# Fitting a minibinder to a DUF1905 protein

The binder covers a patch of aromatic side chains, bordered by loops carrying serine, lysine and arginine, on a DUF1905 domain-containing protein from the Parcubacteria group.

Target sequence: MTAKKTYKITGKVWLYPGETASWHFVSVGKKESEEIKEKYGLQKRGFGSIPVEVTLGKTKWQTSIFPSKDRPYLLPLKSEVRRKENIRVGEEVAFTLRIR

The starting 78-residue minibinder: MIKYGDVTLEIFEIKKDGKTYFKAIIYFEDKNGYLRPIPGPRSDDKNIAIATAIQQGEDSKDKEVKEKVKEFREWLSQ

Predicted complex (target, then binder):
Amino acid sequence: MTAKKTYKITGKVWLYPGETASWHFVSVGKKESEEIKEKYGLQKRGFGSIPVEVTLGKTKWQTSIFPSKDRPYLLPLKSEVRRKENIRVGEEVAFTLRIR
Amino acid sequence: MIKYGDVTLEIFEIKKDGKTYFKAIIYFEDKNGYLRPIPGPRSDDKNIAIATAIQQGEDSKDKEVKEKVKEFREWLSQ
């Protein structure tokens, strides 16, 4: 049995635009996403999201990363985290993901 | 349609100008049985449509909505 892995990621914050709102994401690097999908991607409920604990700066929280079509996993950056860490679109952020 | 507790996720397929888009709506059922919709944007990626609707619910100012959508996401990720 192997303990679940922690991944160190650096990525740029980007927006997914909507008509009245925008959503903030960071991509989980291509290589890391392929490994995560291979090791942890088989799930019974079919949407393929992976539960993680994220550490970014001083903030630690539990969430899920989501698959995307032909793209790496996406980490949503909820408003509370963005406010605490003063995160802005286009900035590079460094974080760790611990697979839960 | 996927339901867990007071939260339901519905995914709609929208065809426009020869292209297919998806929209996800999370519904929260209050104690009176009234459904409160929490829609995400249209997307050509079904997974992004789902992720954005869930994130919208978890960013709700309503504490009960936020907590129940978080529980739904945790359940969905198992």
């Amino acid at each position: 049995m192997t303990a679940k892995k922690t991944y160190k990621i650096t990525g740029k914050v980007w927006l997914y635009p909507g008509e009245t709102a925008s959503w903030h994401f960071v991509s989980v690097g291509k290589k890391e996403s392929e490994e995560i999908k291979e090791k942890y991607g088989l799930q019974k409920r079919g949407f393929g999201s992976i539960p993680v604990e994220v550490t970014l700066g001083k903030t630690k929280w539990q969430t899920s990363i989501f698959p995307s079509k032909d793209r790496p996993y996406l980490l949503p950056l909820k408003s509370e985290v963005r406010r605490k860490e003063n995160i802005r679109v286009g900035e590079e952020v460094a974080f760790t993901l611990r697979i839960r | 349609m996927i339901k867990y507790g007071d939260v339901t996720l519905e995914i709609f397929e929208i065809k426009k100008d020869g292209k297919t888009y998806f929209k996800a709506i999370i519904y929260f059922e209050d104690k009176n049985g009234y459904l409160r919709p929490i829609p995400g944007p249209r997307s050509d990626d079904k997974n992004i449509a789902i992720a954005t609707a869930i994130q919208q619910g978890e960013d709700s100012k309503d504490k009960e909505v936020k907590e129940k959508v978080k529980e739904f996401r945790e359940w969905l990720s198992q």

Nothing here has been made or tested; all structures and outcomes are predictions. Each variant is built on, and compared with, the best design so far, called the working design.

## I to L at position 50

Q: I50, in the binder's first helix, rests against target F47. How does leucine compare?

A: The score is about level, so isoleucine stays. Leucine reaches both F47 and F66 on the target, with no evident benefit.

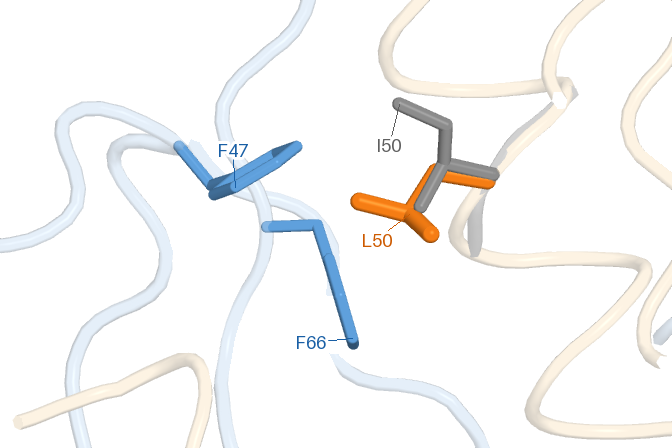
I to L at position 50, with the old side chain gray, the new one orange, and target F47 and F66 blue. In every panel, a dashed line is a polar contact in that particular model; only those that persist from model to model count as bonds in the text.

## R to K at position 73

Q: R73, in the binder's second helix, touches target T63, S64 and F66, hydrogen-bonds to S64 and lies near the like-charged R100. What happens with lysine?

A: This variant is far inferior by the score. Its placement on the target is uncertain, but positive charge alone apparently cannot replace arginine.

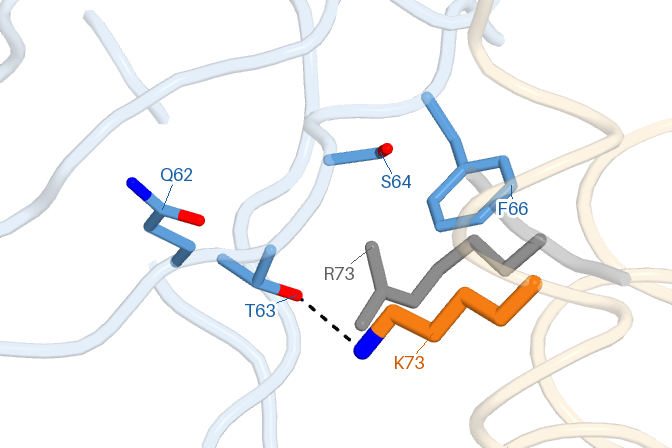
R to K at position 73, beside target T63, S64 and F66.

## L to H at position 76

Q: In the same helix, L76 leans on target F47. What does histidine do?

A: By the score, it is far inferior. Histidine still meets F47, but a more polar side chain probably suits that hydrophobic ring poorly.

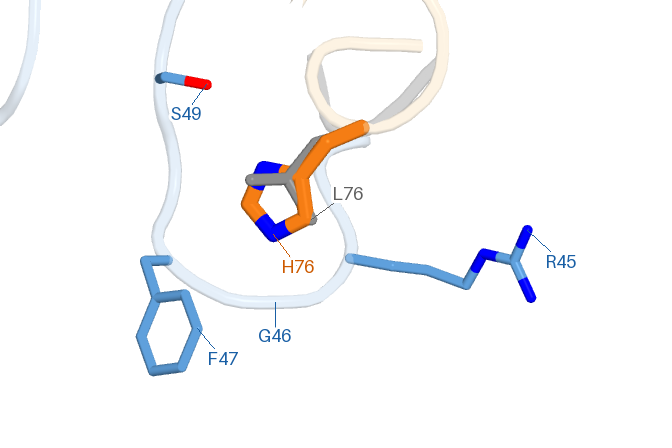
L to H at position 76, near target R45 and F47.

## P to A at position 41

Q: Binder loop residue P41 lies against target Y16 and W23. How does alanine fare?

A: Alanine is superior by the score and enters the working design. It touches the same two rings, so the contacts leave the gain unexplained.

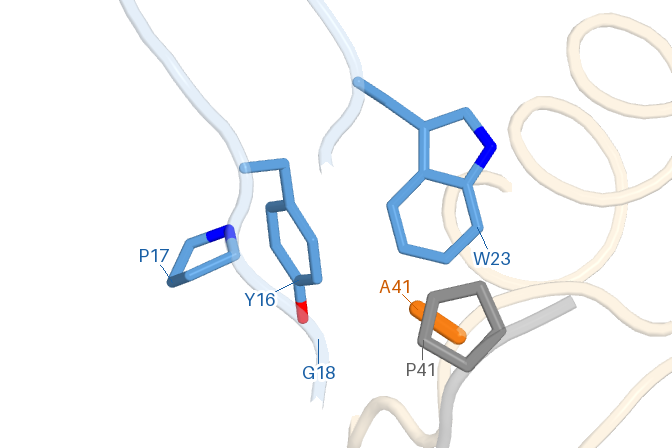
P to A at position 41, with target Y16 and W23.

## P to N at position 39, D to Y at position 59

Q: Binder strand residue P39 grazes target W23, while first-helix D59 touches target K78 and hydrogen-bonds to the backbone and side chain of S79. What if they become asparagine and tyrosine?

A: The pair is inferior by the score. Asparagine still grazes W23, and tyrosine keeps K78 but loses both S79 bonds. That loss may matter, though neither substitution is tried alone.

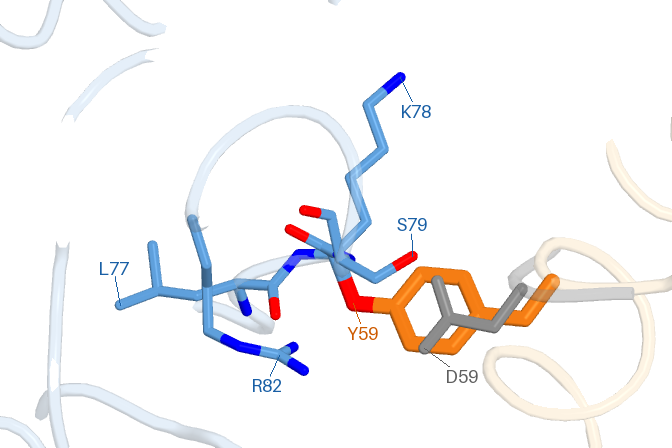
D to Y at position 59, near target K78 and S79.

## Q to I at position 55, L to H at position 76

Q: Binder Q55, in the first helix, contacts target W23, P76 and K78, and binder L76 meets target F47. What do isoleucine and histidine bring?

A: Together they are inferior by the score. Isoleucine trades target K78 for F25, and histidine touches target G46 and F47. Its earlier result makes histidine a plausible cause.

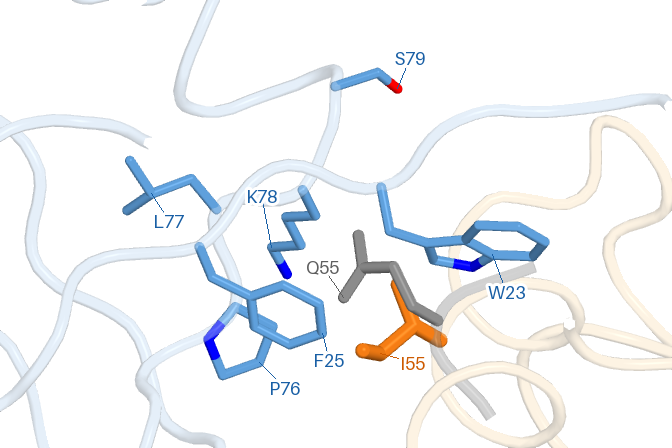
Q to I at position 55, among target W23, F25, P76 and K78.

## E to R at position 74

Q: E74, in the binder's second helix, forms a salt bridge with target R100. What follows a switch to arginine?

A: The reversal is inferior by the score. Arginine only brushes target Q62, and losing the charge pair is the likely cost.

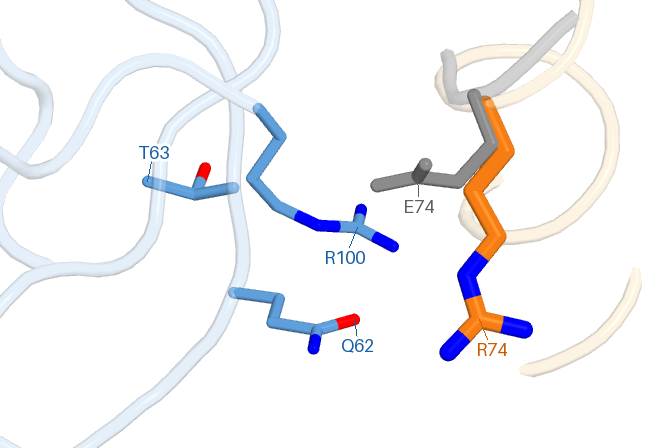
E to R at position 74, with target Q62 and R100.

## S to K at position 43

Q: Binder loop residue S43 hydrogen-bonds to target Y16. How does lysine do here?

A: It is far inferior by the score. Lysine lies along Y16 and bonds to the backbone of target P17 instead, suggesting that serine's short link to Y16 is hard to replace.

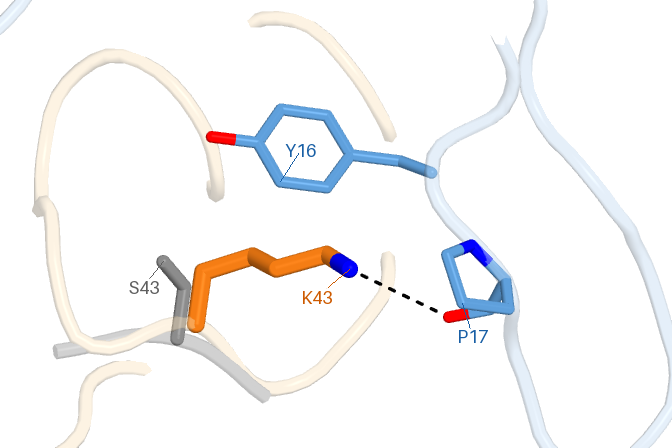
S to K at position 43, beside target Y16 and P17.

## I to V at position 50, L to I at position 76

Q: Binder I50 and L76 both touch target F47. What comes of valine and isoleucine, respectively?

A: The score hardly moves, and the working design stands. Both still contact F47, which seems to accept modest changes in aliphatic shape.

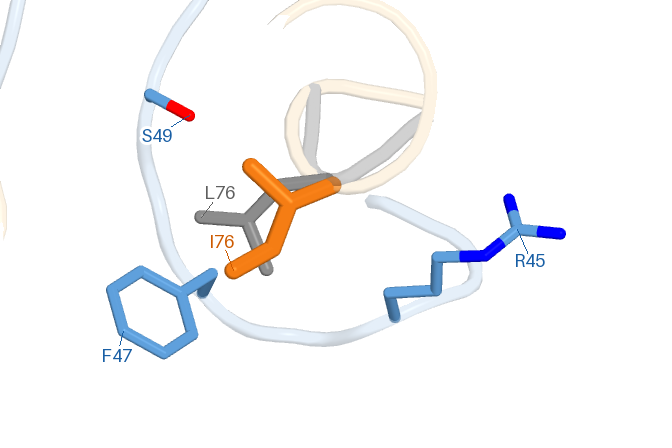
L to I at position 76, with target R45, F47 and S49.

## W to Q at position 75

Q: W75, in the binder's second helix, lies against target R45 and hydrogen-bonds to it through the backbone. What does glutamine change?

A: The result is inferior by the score. Glutamine makes no stable target contact, and binder Q78 loses its backbone bond to R45. The broad indole ring may help hold this end in place.

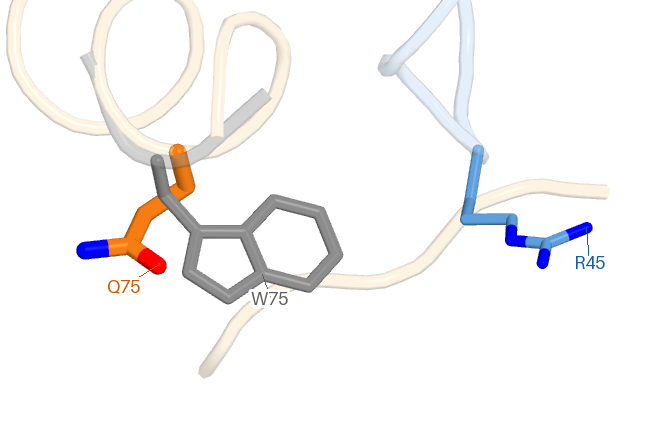
W to Q at position 75, next to target R45.

## Q to E at position 55, Q to Y at position 56

Q: Binder Q55 touches target W23, P76 and K78, and its neighbor Q56 hydrogen-bonds to W23. How do glutamate and tyrosine compare?

A: They roughly tie with the working design and are not kept. Glutamate contacts target F66 and P76 and forms a salt bridge with K78, while tyrosine meets target A21 and W23. Gains and losses may cancel.

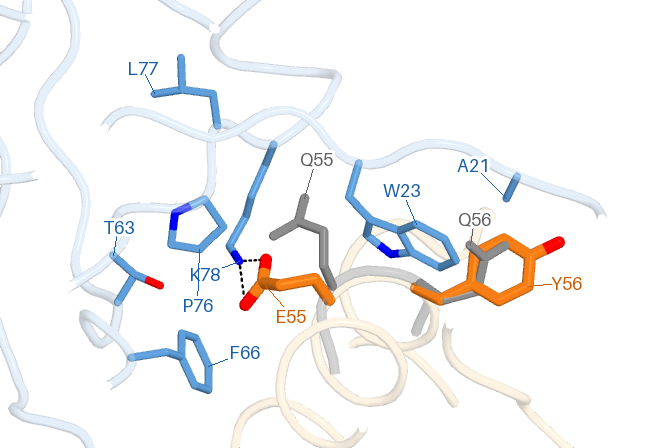
Q to E at position 55 and Q to Y at position 56, near target A21, W23 and K78.

## S to A at position 77

Q: S77, ending the binder's second helix, hydrogen-bonds to target S49 and S64 and touches P51. What if alanine removes its hydroxyl?

A: The score is essentially unchanged, and serine stays. Alanine keeps P51 and makes a backbone hydrogen bond to target Q43, so the hydroxyl appears dispensable.

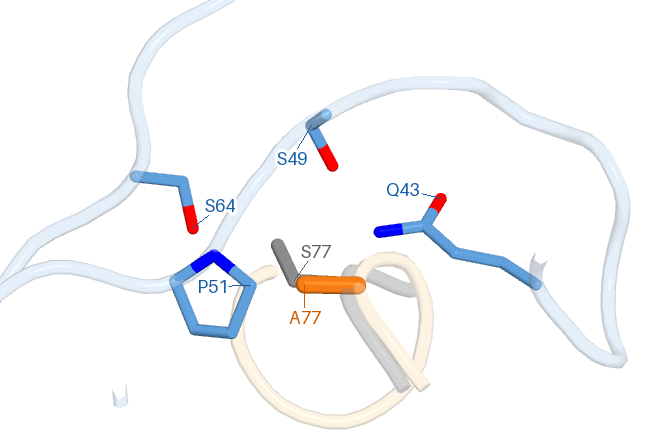
S to A at position 77, among target Q43, S49, P51 and S64.

## E to V at position 74

Q: Binder E74 pairs with target R100. How does an uncharged valine fare?

A: Valine is inferior by the score and holds no lasting target contact. Arginine also loses ground here, which points to the salt bridge as the useful feature.

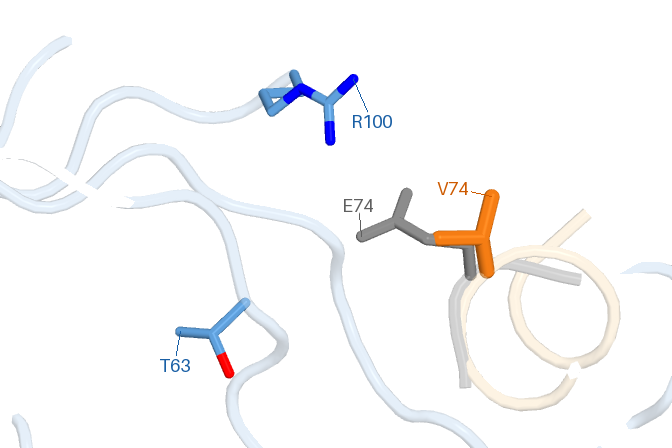
E to V at position 74, near target T63 and R100.

## R to E at position 73

Q: Binder R73 lies across target T63, S64 and F66, close to the positive R100. What does a negative glutamate do?

A: By the score, it is inferior. Glutamate bonds to S64 and touches F66 but loses T63, and binder S77 loses its bonds to target S49 and S64. Given the lysine result, arginine's shape probably counts for more than its charge.

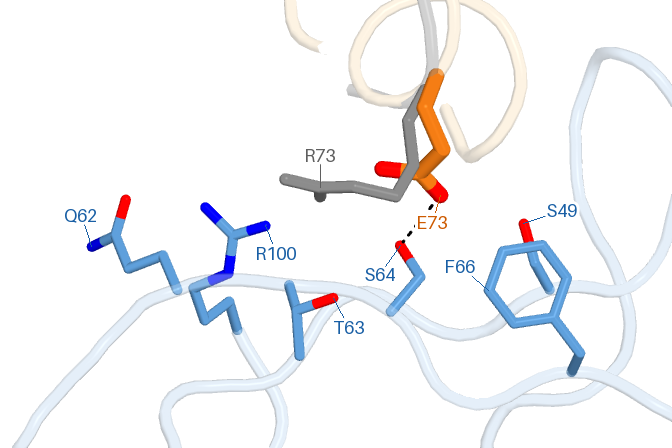
R to E at position 73, with target T63, S64, F66 and R100.

## A to N at position 51

Q: A51, in the binder's first helix, sits against target F66. What is the effect of asparagine?

A: The substitution is inferior by the score. Asparagine touches target F25 as well as F66, but a larger, polar group is probably unwelcome among these rings.

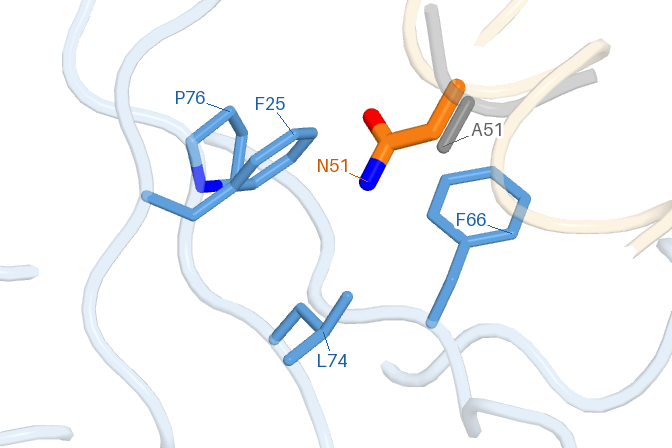
A to N at position 51, beside target F25 and F66.

## R to Y at position 42, L to I at position 76

Q: Binder loop residue R42 skims target Y16, and binder L76 rests on target F47. What happens with tyrosine and isoleucine?

A: This pair is superior by the score, and both join the working design. Tyrosine's backbone hydrogen-bonds to Y16, isoleucine keeps F47, and binder I2 also reaches F47. The new bond may help, but neither substitution is isolated.

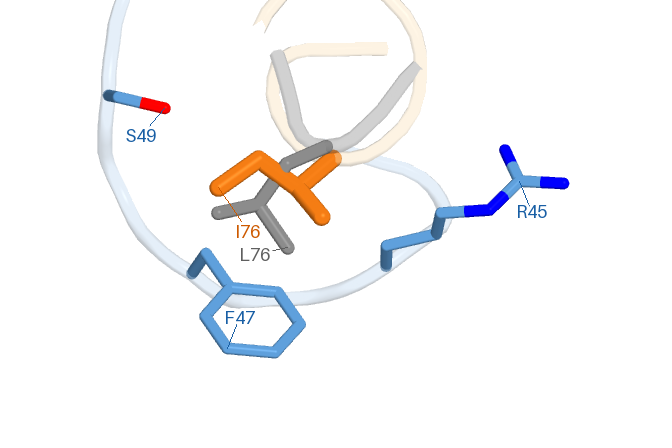
L to I at position 76, near target R45, F47 and S49.

## S to Q at position 77

Q: Binder S77 contacts target S49 and P51 and hydrogen-bonds to S49, S64 and, through its backbone, Q43. How does glutamine compare?

A: Glutamine is far inferior by the score. It still bonds to S49 and S64 and touches P51, but the Q43 bond disappears, as do binder Q78's backbone bonds to target K44 and R45. Since alanine is tolerated, the extra length probably displaces the binder's tail.

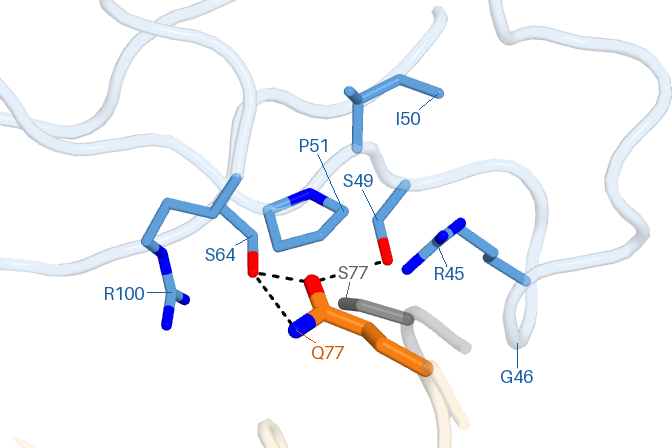
S to Q at position 77, among target R45, S49, P51 and S64.

## The resulting design

The best design carries P to A at position 41, R to Y at position 42 and L to I at position 76. It is far superior to the start by the score, and its interface is predicted with confidence.

Its sequence: MIKYGDVTLEIFEIKKDGKTYFKAIIYFEDKNGYLRPIPGAYSDDKNIAIATAIQQGEDSKDKEVKEKVKEFREWISQ

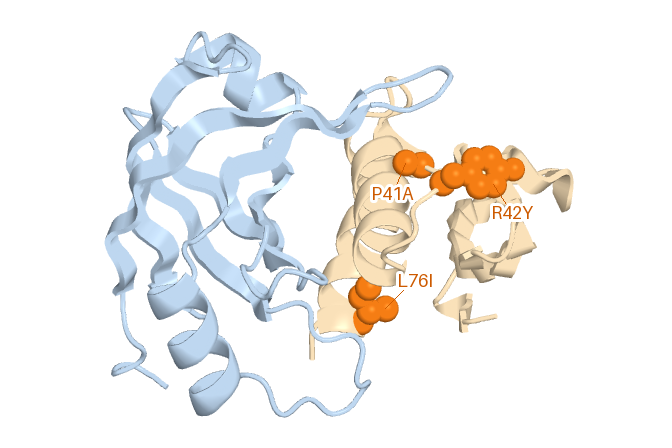
The whole complex, with the target pale blue, the binder pale orange and the substituted side chains as orange spheres.

## What this target wants

The predictions favor nonpolar side chains against the target's phenylalanines: a small alanine at binder position 51, facing target F25 and F66, and aliphatic residues at binder positions 50 and 76, around target F47. Near target Y16 and W23, they favor a binder loop with A41 and S43, along with Y42, which is only seen together with I76.

In the binder's second helix, the preferred residues are arginine at 73, glutamate at 74 opposite target R100, tryptophan at 75 against target R45, and a small serine or alanine at 77. Binder D59, which bonds to target S79, may also be worth keeping.

The predictions argue against lysine at binder position 43, asparagine at 51, lysine or glutamate at 73, histidine at 76 and glutamine at 75 or 77, and against breaking the salt bridge at 74. Several of these keep or add contacts, so the size and chemistry of a side chain appear to matter more than how much it touches.